# Nanobody design against the Mic1 domain

The target is the Mic1 domain of human Regulator of MON1-CCZ1 complex.

Target sequence: KKEMPHKFVIAVLMEYIRSLNQFQIAVQHYLHELVIKTLVQHNLFYMLHQFLQYHVLSDSKPLACLLLSLESFYPPAHQLSLDMLKRLSTANDEIVEVLLSKHQVLAALRFIRGIGGHDNISARKFLDAAKQTEDNMLFYTIFRFFEQRNQRLRGSPNFTPGEHCEE

Starting nanobody, numbered sequentially along the chain like the target: QVQLVESGGGVVQPGRSLRLSCAASGFTLSDYDTGWYRQAPGKQRELVAYIFVGLDLARYADSVKGRFTISRDNSKNTMYLQMNSLKPEDTAVYYCARKASRLSPRYYWGQGTQVTVSS

Here is the predicted structure of the unmutated complex.
């Protein structure tokens, strides 16, 4: 009985979202927030996971960032958020920032090398993250990577950085 | 300038209570997601309690549920963490944090306040 009101709210919200998608009307972020709020409020993390896994909720940077804040309450939200960011193709800077904030410096480097964007990335963010690990070999490896990049870029001084998840 | 200043830490015996305060300046506390994190020696920083402004919802780490309560006094632009039934495992530096924006995985951090629970 107590569950019927929130399950009904979820069903109404999802039908509304489905209708908006059917008519190719953009689903506003606040609707996704309402769905997530209701699911989190009632500990329905399994249902949240299914909605994200089956792409019932549309991918967006705001949604991915919201999922990151849920990680401590539902650890799989981290990977769900990263997967969503990767699907957006416009969120590479956000992916790097998330990986560096988790001290996954080599994973971040591998990611940017895989997408071919390492010439546009701030060496300082990587070096600072590597220093925080207190692994001198990691720090040296990162230093050497960016030293070699800087030598290659000497004839191309207009390097454009853009590395944040802010609006 | 965005600033977060924690206070209220100290040394207490197991089973006792403390209230931590986070005075915010340079922004309106109620407009942003904010929370309390802690870091014990040799461990990574972990979330303790969090207020989702857009969700109008407070959530807690499992290890502190039922013992800790997060709250805000908007008239003082201050966030609180009431910590009851403290355990030695709660010993850590406690930080308050504000999400940089709704769309950012980044946070602004305070300087931290030490909480030590020991006999």
């Amino acid at each position: 009985k107590k569950e019927m009101p929130h399950k009904f709210v979820i069903a109404v919200l999802m039908e509304y979202i489905r209708s908006l998608n059917q008519f190719q009307i953009a689903v506003q972020h606040y609707l996704h927030e309402l769905v997530i709020k209701t699911l989190v409020q009632h500990n329905l993390f399994y249902m949240l996971h299914q909605f994200l896994q089956y792409h019932v909720l549309s991918d967006s940077k705001p949604l991915a960032c919201l999922l990151l804040s849920l990680e401590s309450f539902y650890p799989p939200a981290h990977q769900l958020s990263l997967d969503m960011l990767k699907r957006l193709s416009t969120a590479n800077d956000e992916i790097v920032e998330v990986l560096l904030s988790k001290h996954q410096v080599l994973a971040a480097l591998r990611f940017i090398r895989g997408i071919g964007g390492h010439d546009n990335i701030s060496a300082r963010k990587f070096l600072d993250a590597a220093k925080q690990t207190e692994d001198n070999m990691l720090f040296y490896t990162i230093f050497r990577f960016f030293e070699q990049r800087n030598q290659r870029l000497r004839g191309s001084p207009n390097f454009t950085p853009g590395e944040h998840c802010e609006e | 300038q965005v600033q977060l200043v924690e206070s209220g830490g100290g040394v207490v015996q197991p089973g006792r209570s403390l209230r931590l305060s986070c005075a915010a300046s340079g922004f309106t506390l109620s407009d942003y997601d904010t929370g309390w994190y802690r870091q014990a020696p040799g461990k990574q920083r972990e979330l303790v309690a969090y207020i989702f402004v857009g969700l109008d919802l407070a959530r807690y780490a499992d290890s502190v549920k039922g013992r800790f309560t997060i709250s805000r006094d908007n008239s003082k632009n201050t966030m609180y963490l009431q910590m009851n039934s403290l355990k030695p495992e709660d010993t850590a530096v406690y930080y308050c944090a504000r999400k940089a924006s709704r769309l950012s995985p980044r946070y602004y951090w305070g300087q931290g306040t030490q909480v030590t629970v020991s006999s």

Nothing here is measured; all structures and outcomes are computed predictions.

1. Following L103F/P105V in CDR3, predicted binding is enhanced over the starting design. The pose shifts: whereas L103 rests on target P62, F103 settles among target K61, A64, C65, L85, E94, E97 and V98, with a backbone hydrogen bond to V98. Position 105 leaves target V98 for L68, S101 and K102, and its backbone bonds to target S101. The ring probably fills a hollow between helices, while removing proline frees a backbone NH, but their contributions cannot be separated. This variant becomes the reference, the best design so far, on which further replacements are made.

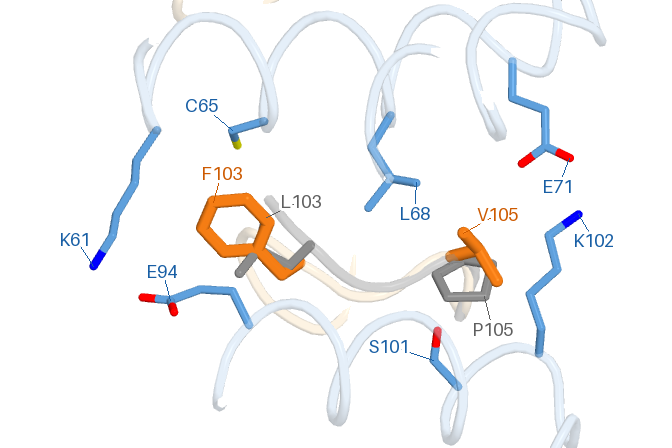
L103F/P105V near target K61, C65, L68, E94 and S101, with the old binder overlaid on the new pose, old side chains gray, new ones orange and target residues blue. Dashes in these pictures mark polar contacts in a single prediction; the text counts only contacts that most of the models share.

2. Once G54K/Y107H is in place, the nanobody is predicted to bind about as before. In CDR2, K54 turns the glycine's faint contact with target E33 into a salt bridge, while in CDR3, H107 gives up the tyrosine's light touch on target S72. The charge pair may be worth little, or losses elsewhere may offset it. The reference stays.

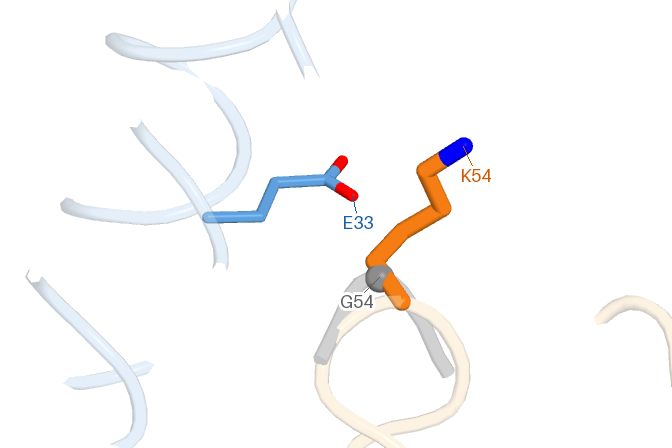
G54K beside target E33.

3. Benchmarked against the reference, the R59L variant ranks slightly higher for predicted binding. This CDR2 position loses its hydrogen bond to target N43 but still lies against target V40 and F73, and binder Y50 and F52 gain contacts with target S69 and L66, respectively. Leucine plausibly suits the nonpolar patch better than charged arginine does. R59L is carried forward.

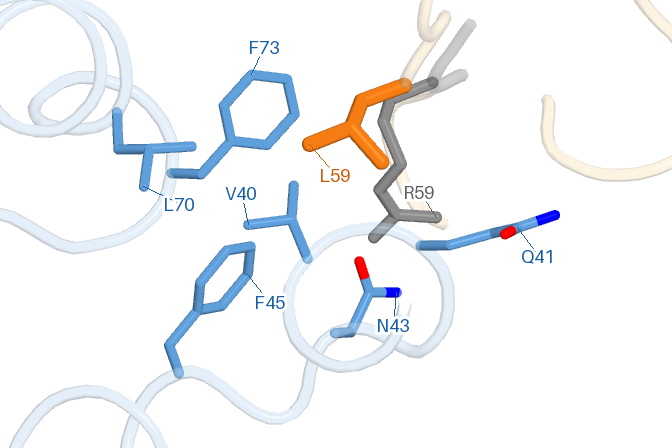
R59L with target V40, N43, L70 and F73.

4. Predicted affinity after R106Y stands below that of the reference. The CDR3 arginine leans on target S101; tyrosine keeps that contact and hydrogen-bonds to target H103, Q132 and the S101 backbone. However, binder F103 loses its contact with target K61 and its backbone bond to V98. Fitting the rigid ring may displace the loop at a cost the new bonds do not repay. R106 is retained.

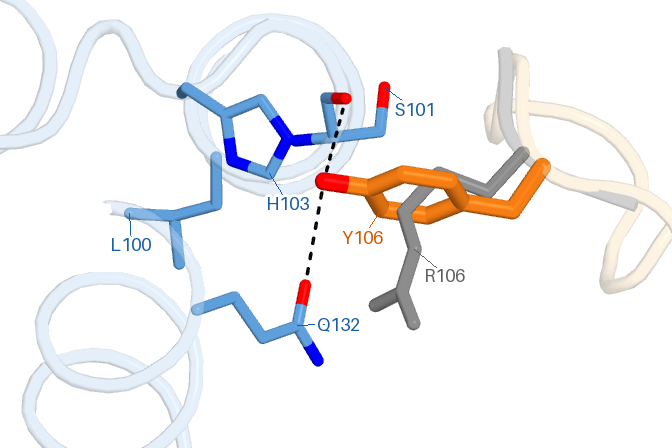
R106Y with target S101, H103 and Q132.

5. Introduce L57D/S101G and the result is a predicted decline in binding. In CDR2, L57 covers target K37, V40 and Q41, whereas aspartate only grazes K37 and Q41. In CDR3, glycine removes the hydrogen bond from binder S101 to target E97. Losing nonpolar cover over V40 is a plausible cause, though neither replacement is tested alone. Both are dropped.

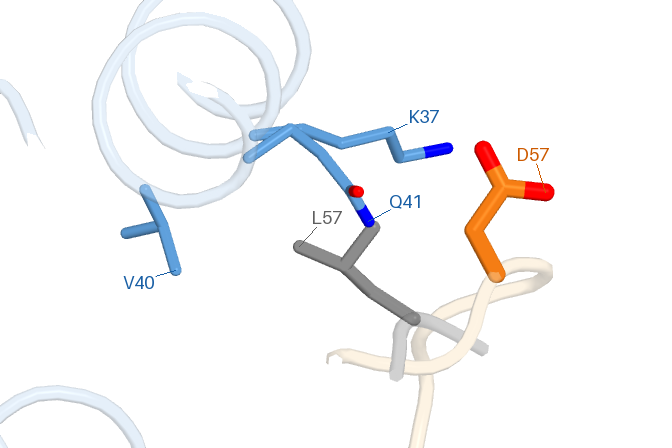
L57D with target K37, V40 and Q41.

6. Following D56E, modelled binding is essentially unaltered. The CDR2 aspartate only brushes target K37, and the longer glutamate finds no lasting partner. A few contacts shift elsewhere, but either acid appears to contribute little directly. The reference keeps D56.

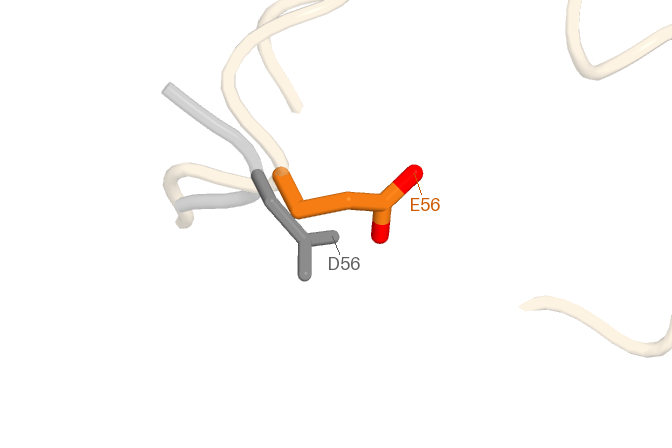
D56E, with no target residue near enough to be drawn.

7. Once K99R is made, the nanobody is expected to bind much as the reference does. The CDR3 lysine hydrogen-bonds to target S69, while arginine instead lies along target L68 and S69. Binder D33 and Y50 lose their contacts with S69, so the new packing may roughly make up the difference. K99 stays.

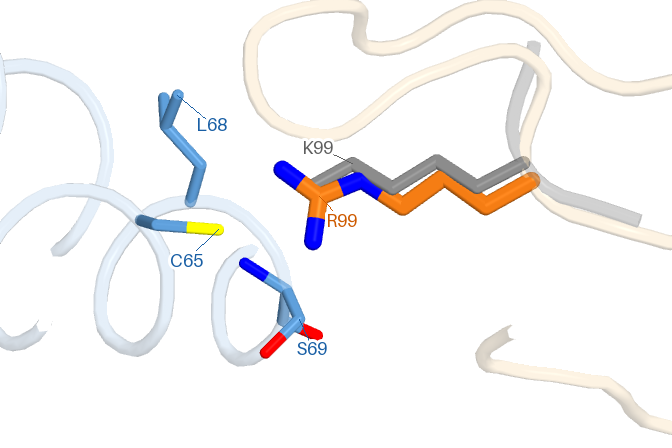
K99R with target C65, L68 and S69.

8. Benchmarked against the reference, the K99T variant ranks lower for predicted binding. Threonine hardly reaches target S69, the lysine's hydrogen bond disappears, and the pose shifts. Binder D33, Y50 and F52 lose the same contacts as with arginine, which suggests that the difference lies in reach: a long side chain still engages this helix, while a short, branched one does not. The replacement is dropped.

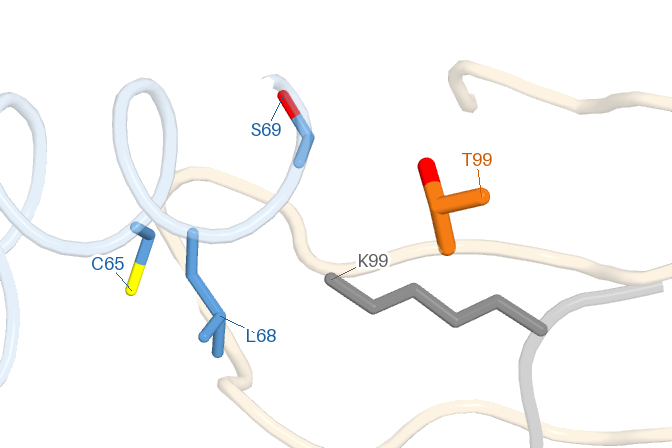
K99T with target C65, L68 and S69.

9. Computed affinity after R102F stands below that of the reference. Arginine and phenylalanine both rest against target C65, so the ring finds no new partner at this CDR3 position. Binder F103 loses contact with target L68, while binder L47 and L59 gain contacts. These mixed changes do not clearly explain the decline. R102 remains.

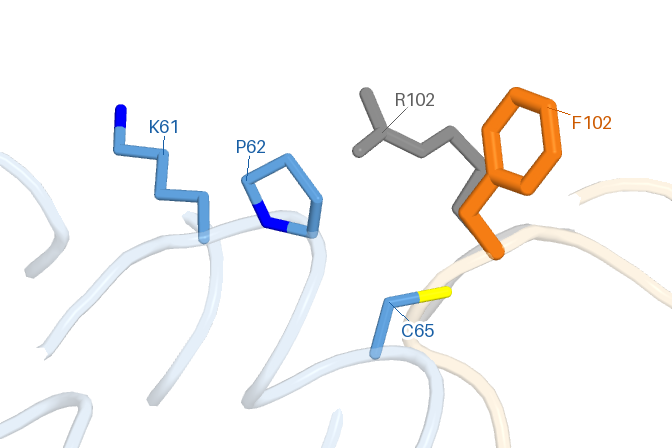
R102F with target K61, P62 and C65.

10. Introduce F52L and what you get is a slight improvement in predicted binding. The CDR2 phenylalanine meets target L66, S69 and L70; leucine keeps S69 and L70, and binder Y50 loses its contact with S69. The contacts offer no evident reason for the gain, although a smaller nonpolar side chain may fit this helix more easily. F52L joins the reference.

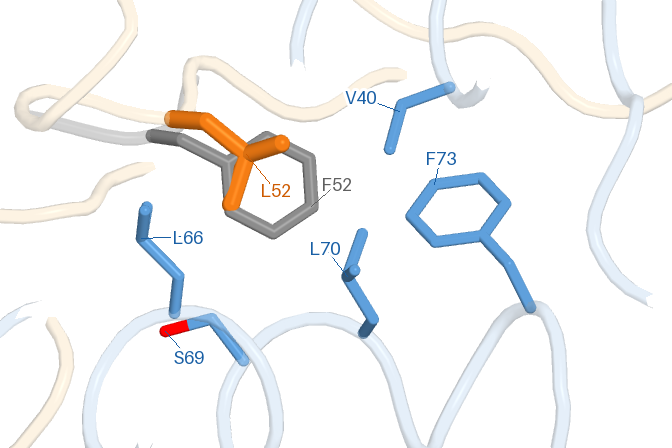
F52L with target L66, S69, L70 and F73.

11. Following R102G, predicted binding is about the same. Arginine's contact with target C65 dwindles to a light touch. Binder K99, S101 and F103 lose hydrogen bonds to target S69, E97 and V98, respectively, while the F103 backbone gains one to E97. The arginine side chain appears dispensable, but the reference is unchanged.

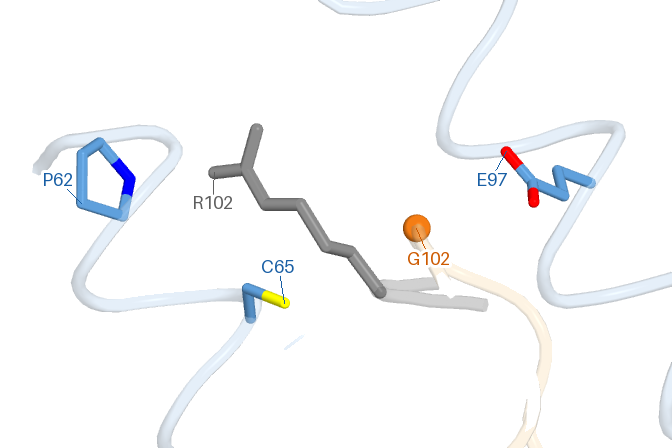
R102G with target P62, C65 and E97.

12. Once S104T is in place, the nanobody is modelled to bind much as before. This CDR3 serine only skims target E97 and S101, and threonine's extra methyl group brings little more than a faint contact with target L68. Binder F103 loses its hold on target E97 and V98 without an evident penalty. S104 is kept.

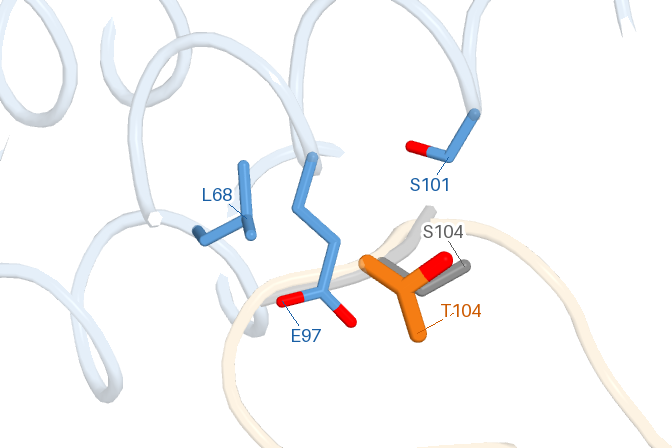
S104T with target L68, E97 and S101.

13. Benchmarked against the reference, the L55W variant ranks slightly higher for predicted binding. The CDR2 leucine contacts target K37 and L66, and its backbone bonds to K37. Tryptophan preserves all this, extends to target E33, I36, P62 and L63, and hydrogen-bonds to the P62 backbone. The indole seems to suit a broad, largely nonpolar recess with an acceptor for its NH. Losses elsewhere, including binder Y50's contact with target F73, may limit the gain. L55W is carried forward.

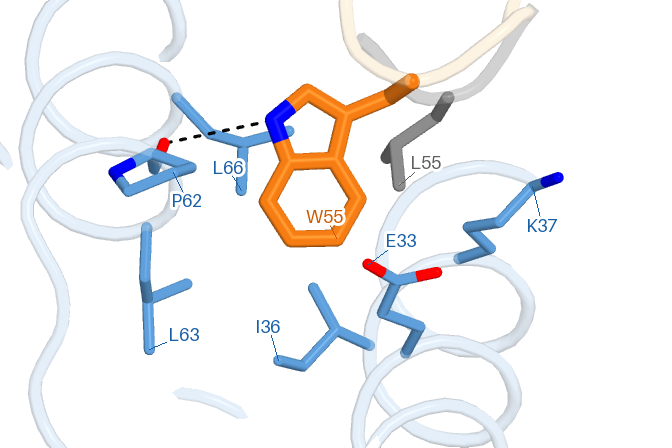
L55W with target E33, I36, K37, P62, L63 and L66.

14. Predicted affinity after R102V stands about level with that of the reference. R102 now only grazes target K61, P62, C65 and E97, whereas valine sits firmly against C65. That small nonpolar gain may be offset as binder L57 loses contact with target Q41 and binder F103 its backbone bond to E97. The reference stays.

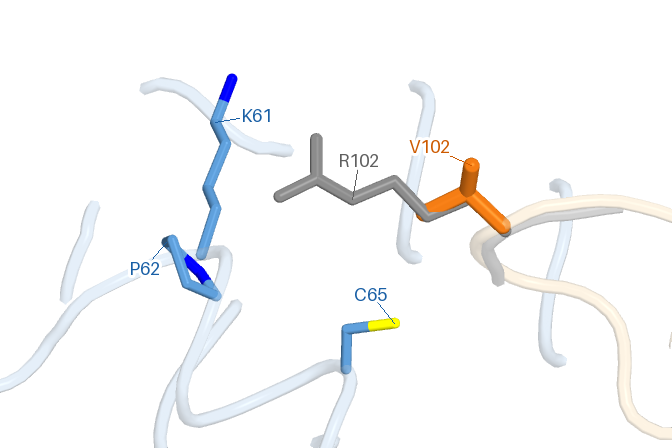
R102V with target K61, P62 and C65.

15. Introduce R102G again, now alongside W55, and there is no appreciable shift in predicted binding. Glycine retains only faint contacts with target C65 and E97, and binder L57 and F103 show the same losses as with valine. Since glycine and valine fare alike, contact with C65 from this position probably matters little. R102 is retained.

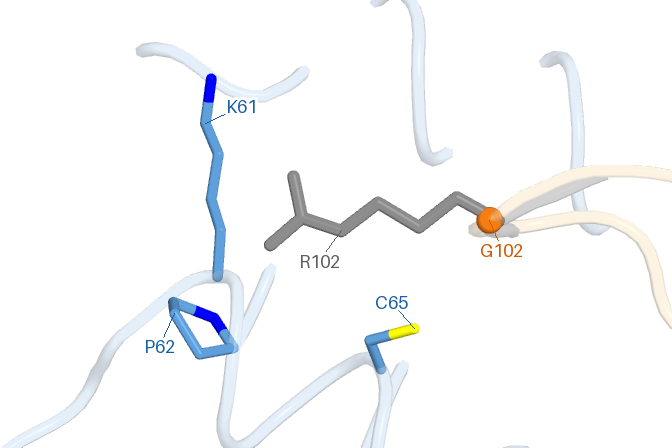
R102G with target K61, P62 and C65.

16. Following V105N, computed binding is essentially unaltered. Asparagine keeps the backbone bond to target S101 and the contact with target K102, trading valine's packing against S101 for a hydrogen bond to target E71. The shared backbone bond may matter more here than side-chain polarity. V105 stays.

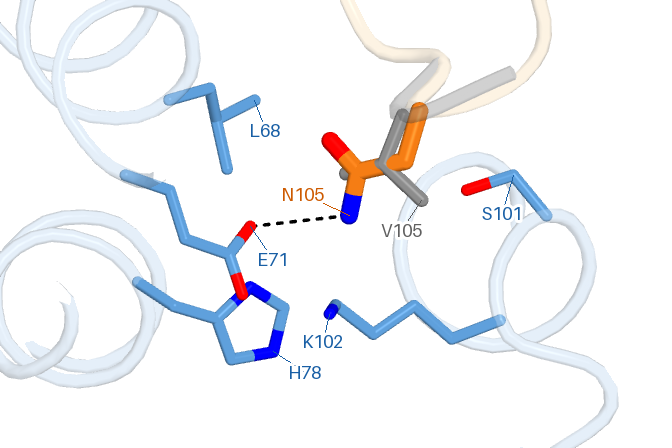
V105N with target E71, S101 and K102.

The best design overall is the reference from trial 13, carrying F52L/L55W/R59L/F103 and V105 in place of the starting L103 and P105. Its predicted binding is far better than that of the starting design, with moderate confidence in the modelled interface.

Final sequence: QVQLVESGGGVVQPGRSLRLSCAASGFTLSDYDTGWYRQAPGKQRELVAYILVGWDLALYADSVKGRFTISRDNSKNTMYLQMNSLKPEDTAVYYCARKASRFSVRYYWGQGTQVTVSS

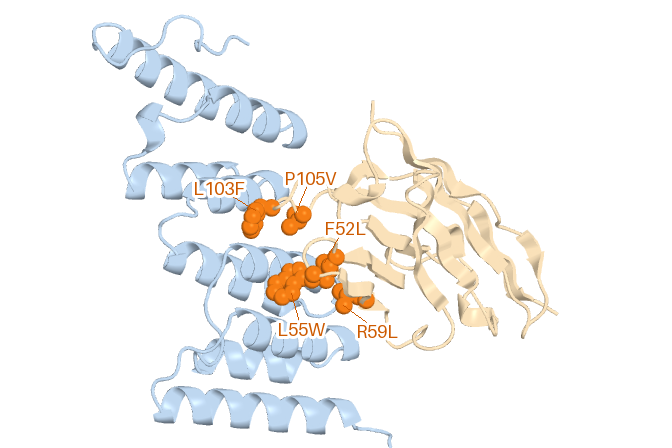
The whole final complex, with the target pale blue, the binder pale orange and the side chains that differ from the start as orange spheres.

The predictions favor a binder that meets this helical target with nonpolar side chains from both CDR2 and CDR3. In CDR2, they favor tryptophan at 55 for the surface around target I36, P62 and L66, leucine at 52 near L66, and leucines at 57 and 59 over the patch running from target K37 and V40 to F73. The framework extends this edge, with binder L47 and A61 against target F73, and binder Y60 and D62 hydrogen-bonded to target N43.

In CDR3, they favor phenylalanine at 103, among target A64, C65, L85 and V98, together with valine or asparagine at 105, whose backbone bonds to target S101. Position 99 does best with a long side chain, lysine or arginine, that reaches target S69. Position 102 accepts arginine, valine or glycine, and conservative replacements at 56 and 104 make little difference.

The predictions argue against threonine at 99, the L57D/S101G pair, and further aromatic rings in the form of F102 or Y106. A new salt bridge or hydrogen bond is not enough to expect tighter binding, so each should be weighed against what the rest of the interface loses.